The target is the phosphocarrier protein HPr from Mycoplasmatota.

Target sequence: MKDLTVTIIDPIGLHARPASFVASEASKYKSEILLTHNKIGRSGNLKSIMNILTLGIKKNDSITIKFNGEDESEALEGVKKSLIDNNIIEG

Starting binder: SEEEAVRTMKEALVGQAEDAIGMVSKKDAKKLNKIFNKVKKSGSADEVDALMTEFFMKAYKIMTQ

This is the structural model for those sequences.
């Protein structure tokens, strides 16, 4: 298992556009990928756009993403790159 | 690019939107399809963003009411 804790810099948060890019990237991997909204303690599947949107993640919120599976290292690297490339987190 | 963002959002939307539509009653599916059809016709990234958010929030409300 690997994890990544980051702070959201997107002015609107993890809205539909960045959510679709991140979910699309996450779906490339066999690992389970769990997104947690740290302030409220709720979690959802990062591969699910609906799960991401319903967490209500906003600018400056802290999130933790947990990767568990055979390709967990590759999944972390790919998802982190997607978050940076789409200006969701600081690079 | 805006074209790439729109394309990527639509590609991610189709499968998950169809799954959600399949999980609800025919009456509710009709409501969701109204939004889904607007997404498919749009070429505006801001418009697709707003419509996708509306779609999934409505689907969530239907499924958890």

All structures and binding effects here are computed estimates that await experimental confirmation.

## Candidate 1: D19->A

Binder D19, in helix 1, has no steady contact with HPr. Comparing D19->A with the incumbent, the best design so far, gives a predicted tie. Alanine makes no steady contact either, which probably explains the indifference. The starting binder stays.

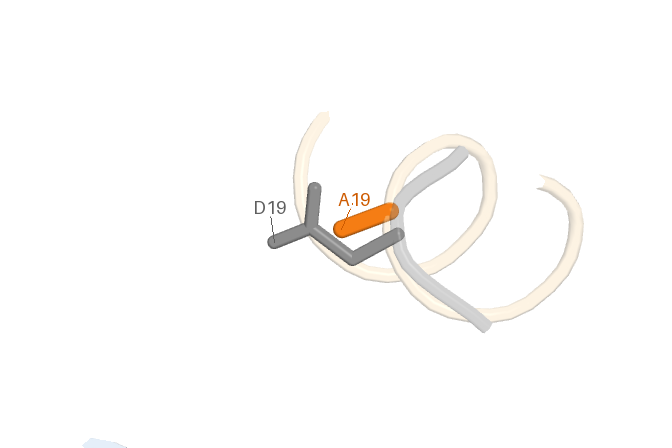
D19->A, with the old side chain gray and the new orange; target residues, blue in close-ups, are too distant to appear. The close-ups each come from a single predicted structure, whose polar contacts are dashed; the discussion ignores those that don't recur across predictions.

## Candidate 2: T8->I and Y60->E

Binder T8, in helix 1, touches target F21, while Y60, in helix 3, lies against target M50 and T54. The predicted verdict is an impaired binder. Both replacements keep those partners. Glutamate may cover them less well than an aromatic ring does, but either change could be responsible.

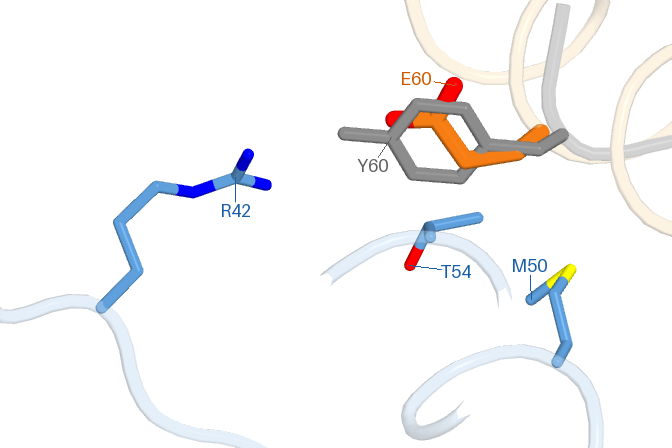
Y60->E beside target R42, M50 and T54.

## Candidate 3: E4->V and M52->V

Binder E4, in helix 1, has no steady partner, and M52, in helix 3, touches target I49. Predicted binding is improved, and both changes enter the incumbent. V4 reaches target F21, and V52 meets target A16 instead of I49. Valine plausibly suits both nonpolar sites, though the contributions cannot be separated.

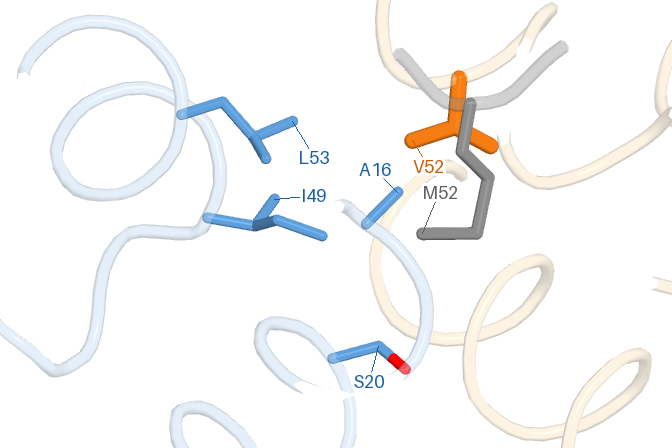
M52->V among target A16, S20, I49 and L53.

## Candidate 4: D49->F

Binder D49, in helix 3, rests against target H15 and A16, hydrogen bonding to H15 and the backbone of target R17. Adding D49->F is expected to make binding far weaker. The ring still touches H15 and A16 but forms neither hydrogen bond, suggesting that contact alone is insufficient here.

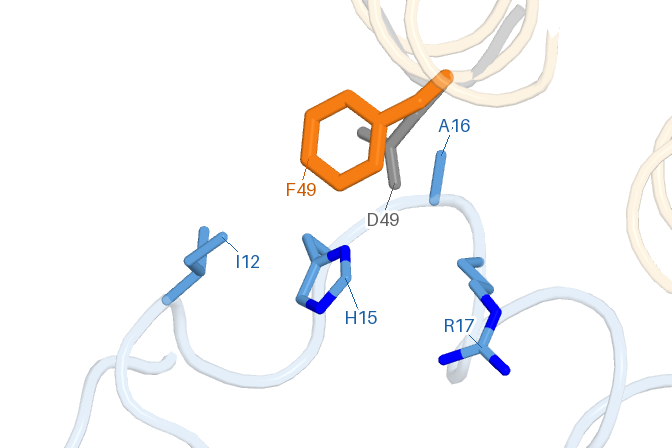
D49->F beside target I12, H15, A16 and R17.

## Candidate 5: A12->L and D49->I

Binder A12, in helix 1, touches target I49, while D49 bonds to target H15 and R17. Modelled engagement fades sharply. The binder shifts, bringing the leucine to target A23 and S24 and the new isoleucine to target F21. Added bulk and lost hydrogen bonds may both contribute.

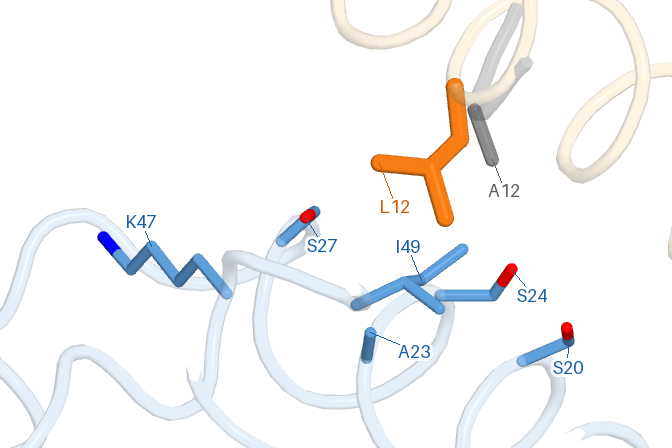
A12->L near target S20, A23, S24 and I49, with the old binder laid onto the new pose.

## Candidate 6: S1->F and A12->Q

Binder S1, in the terminal loop, grazes target R17, and A12 touches target I49. The predicted advantage goes to the incumbent. F1 finds no steady partner, while Q12 meets target S20 and I49. Glutamine may be too large for this site, although its effect is not isolated.

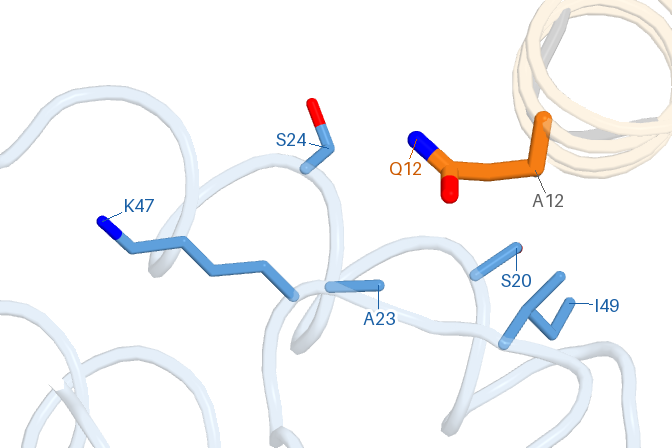
A12->Q near target S20, A23, S24, K47 and I49.

## Candidate 7: A5->L

Binder A5, in helix 1, sits against target R17 and F21. The computed verdict is an improved binder, so L5 joins V4 and V52 in the incumbent. Leucine keeps both partners and probably covers more of the aromatic ring and the arginine's hydrocarbon stem, even though binder V4 loses touch with F21.

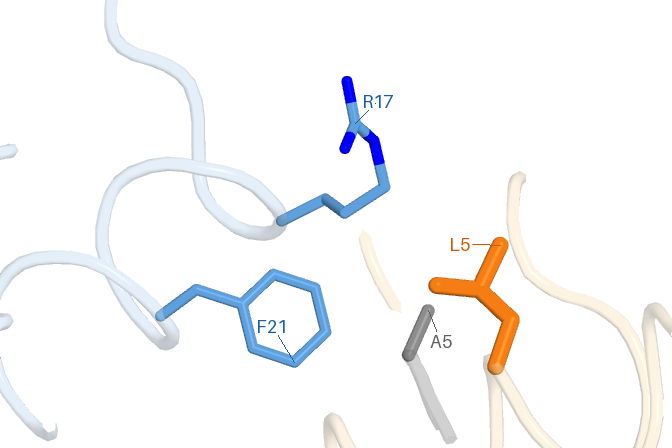
A5->L beside target R17 and F21.

## Candidate 8: D49->F

In the new incumbent, D49 still bonds to target H15 and R17. Predicted binding under D49->F is severely impaired. The variant cannot be placed reliably on HPr, so its contacts are unknown, but the missing carboxylate is a likely cause.

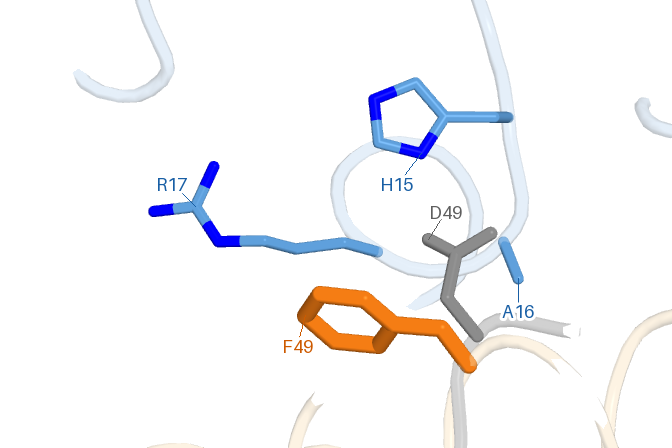
D49->F beside target H15, A16 and R17.

## Candidate 9: Q16->E

Binder Q16, in helix 1, hydrogen bonds to the target backbone at K47 and I49. Adding Q16->E is predicted to make little difference, and the incumbent stays. Glutamate bonds to target S48 and the backbone of I49 and M50, apparently exchanging one polar network for another of similar worth.

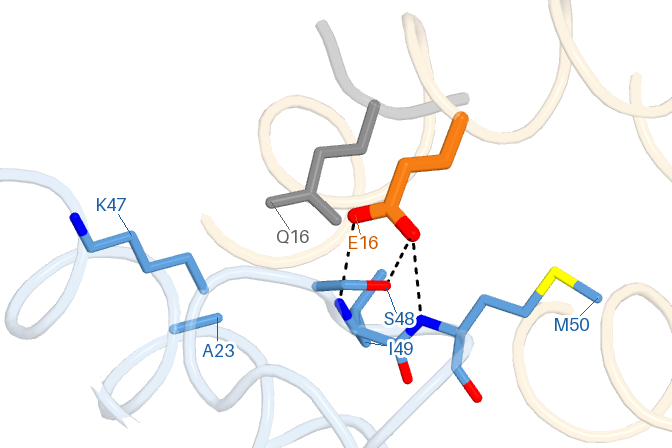
Q16->E near target K47, S48, I49 and M50.

## Candidate 10: A59->E and Y60->R

In binder helix 3, A59 skims target M50, while Y60 covers target M50 and T54 and hydrogen bonds to target R42. Predicted engagement falls steeply. E59 only brushes T54. R60 keeps T54, loses the other partners and lies near target K58. Repulsion between positive charges and loss of the ring are plausible causes, though E59 may contribute.

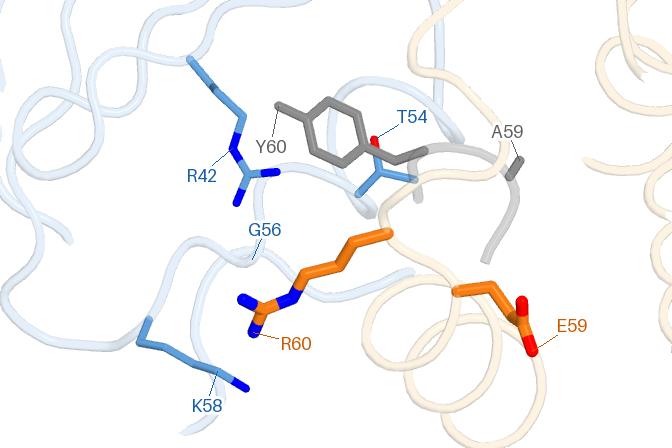
Y60->R and A59->E near target R42, T54 and K58, with the old binder laid onto the new pose.

## Candidate 11: D49->Y and M63->D

Binder D49 bonds to target H15 and R17, and M63, late in helix 3, touches target M50. The incumbent holds a large predicted advantage. No dependable arrangement of the complex emerges. Removing the aspartate and putting a charge beside a nonpolar partner could both be costly.

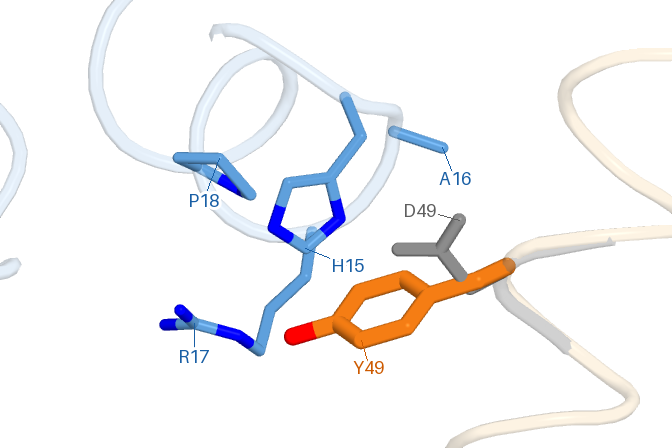
D49->Y near target H15, A16, R17 and P18, with the variant laid onto the earlier pose.

## Candidate 12: L13->Y and D49->T

Binder L13, in helix 1, lightly contacts target S20 and I49, while D49 bonds to target H15 and R17. The predicted verdict is a greatly impaired binder. Y13 grazes target I49, and T49 only skims target H15, A16 and R17. Threonine is polar, but probably too short, and lacking the charge, to stand in for aspartate. The tyrosine's share is unknown.

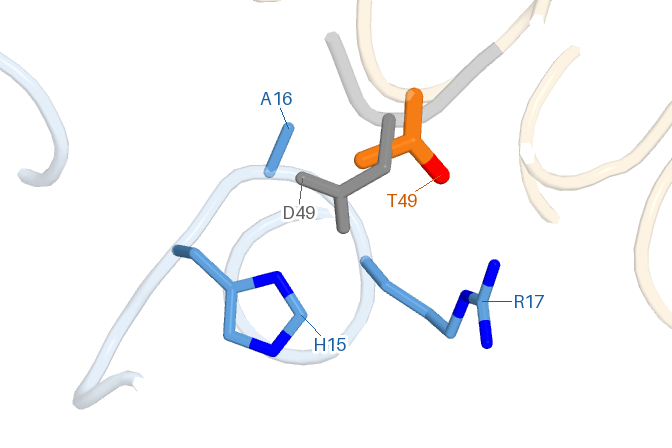
D49->T beside target H15, A16 and R17.

## Candidate 13: M57->E

Binder M57, in helix 3, leans on target T54. Computed binding under M57->E is impaired. Glutamate makes no steady contact, suggesting that methionine's flexible, nonpolar chain provides useful packing against the threonine.

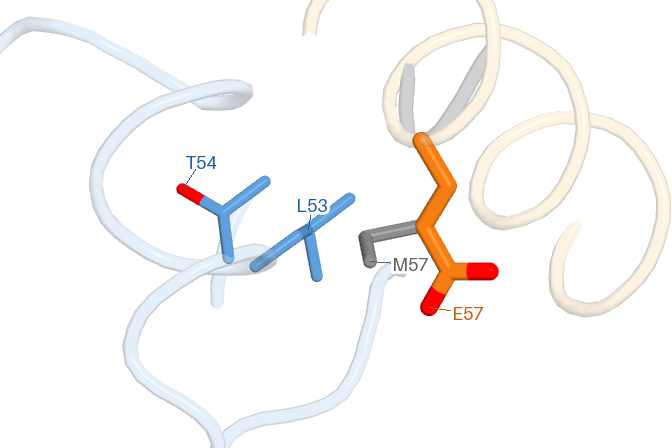
M57->E near target L53 and T54.

## Candidate 14: L5->M and D49->G

Binder L5 covers target R17 and F21, and D49 bonds to target H15 and R17. Adding both changes is expected to make binding much weaker. Methionine retains leucine's partners, whereas glycine merely brushes target A16. The vanished hydrogen bonds are thus the likelier cause.

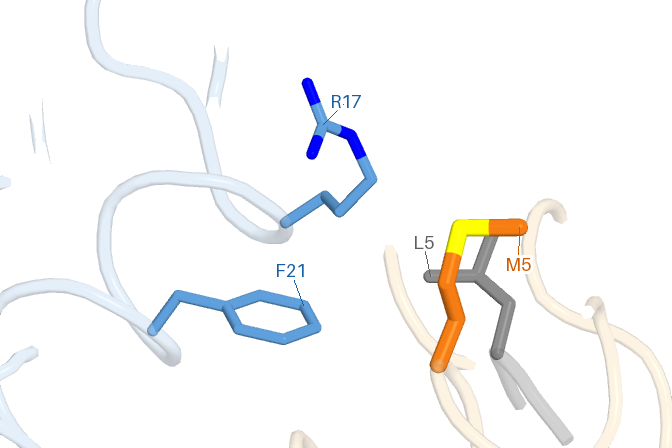
L5->M beside target R17 and F21.

## Candidate 15: A12->Y

In this incumbent, A12 sits against target S20. The variant's predicted engagement fades. Tyrosine keeps S20, reaches target A23 and S24, and bonds to the backbone of target K47. These added contacts do not explain the loss, but the leucine and glutamine candidates also fit the idea that space here is limited.

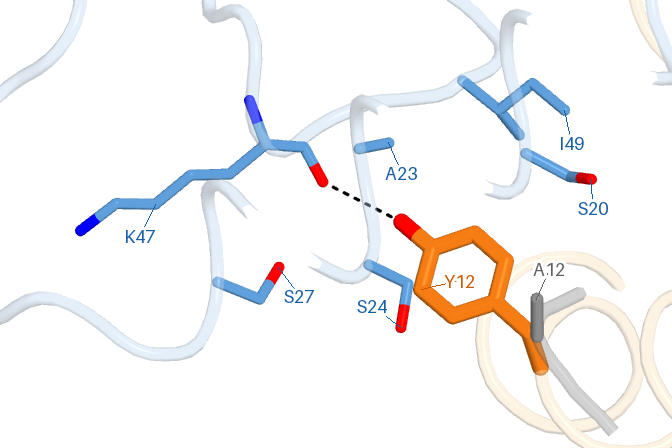
A12->Y near target S20, A23, S24 and K47.

## Candidate 16: Q16->E and F56->A

Binder Q16 bonds to the target backbone at K47 and I49, while F56, in helix 3, contacts target I49, M50 and L53. The predicted advantage goes to the variant, which becomes the incumbent. E16 bonds to target S48 and the backbone of I49 and M50, and A56 still touches M50 and L53. Since Q16->E alone ties on the same background, F56->A makes the difference, at least alongside E16. The smaller side chain may let the helices settle more comfortably.

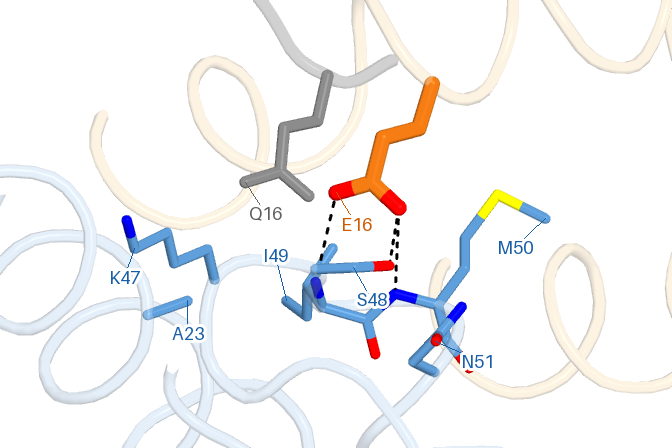
Q16->E near target K47, S48, I49, M50 and N51.

## Candidate 17: E16->I and D49->H

Binder E16 bonds to target S48, I49 and M50, and D49 to target H15 and R17. Predicted binding is heavily impaired. The variant's placement is too uncertain to assign contacts, but removing both carboxylates probably disrupts both polar attachment points.

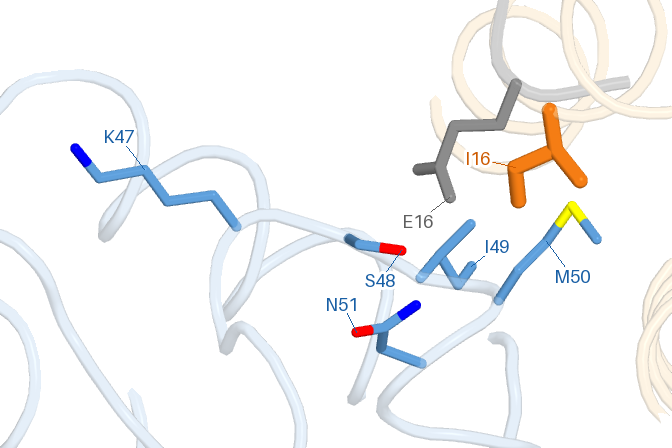
E16->I near target S48, I49 and M50, with the variant laid onto the earlier pose.

## What HPr wants from a binder

The best design is candidate 16, carrying E4->V, A5->L, Q16->E, M52->V and F56->A. It is predicted to bind far better than the start, with a confidently modelled interface.

Final binder: SEEVLVRTMKEALVGEAEDAIGMVSKKDAKKLNKIFNKVKKSGSADEVDALVTEFAMKAYKIMTQ

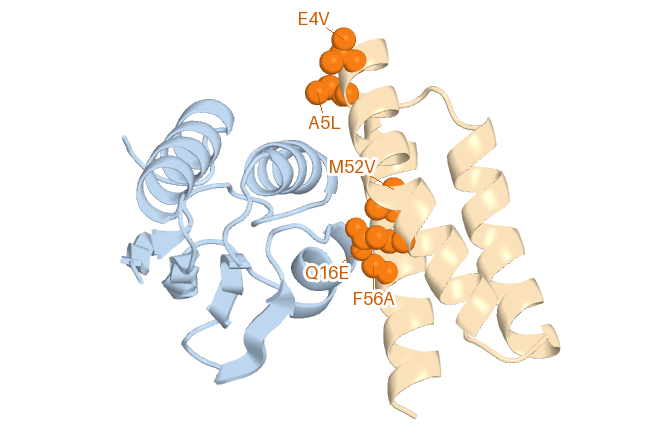
The final complex, with HPr pale blue, the binder pale orange and side chains that differ from the start as orange spheres.

Above all, the predictions favor aspartate at binder position 49, hydrogen bonding to target H15 and the R17 backbone. Every candidate replacing it fares far worse, although only phenylalanine is tested alone. At binder position 16, glutamate or glutamine supplies a second polar attachment around target S48. Binder D46, never varied, adds a salt bridge to target R17 in the final model.

Around these, the predictions favor nonpolar side chains sized to their sites: leucine at 5 against target R17 and F21, alanine at 12 against target S20, alanine at 56 (with E16) against target M50 and L53, and methionine at 57 against target T54. Valines at 4 and 52 are favored as a pair, and paired changes support keeping tyrosine at 60. The changes to avoid are bulk at 12, glutamate at 57, probably either charge at 60, and especially the loss of D49.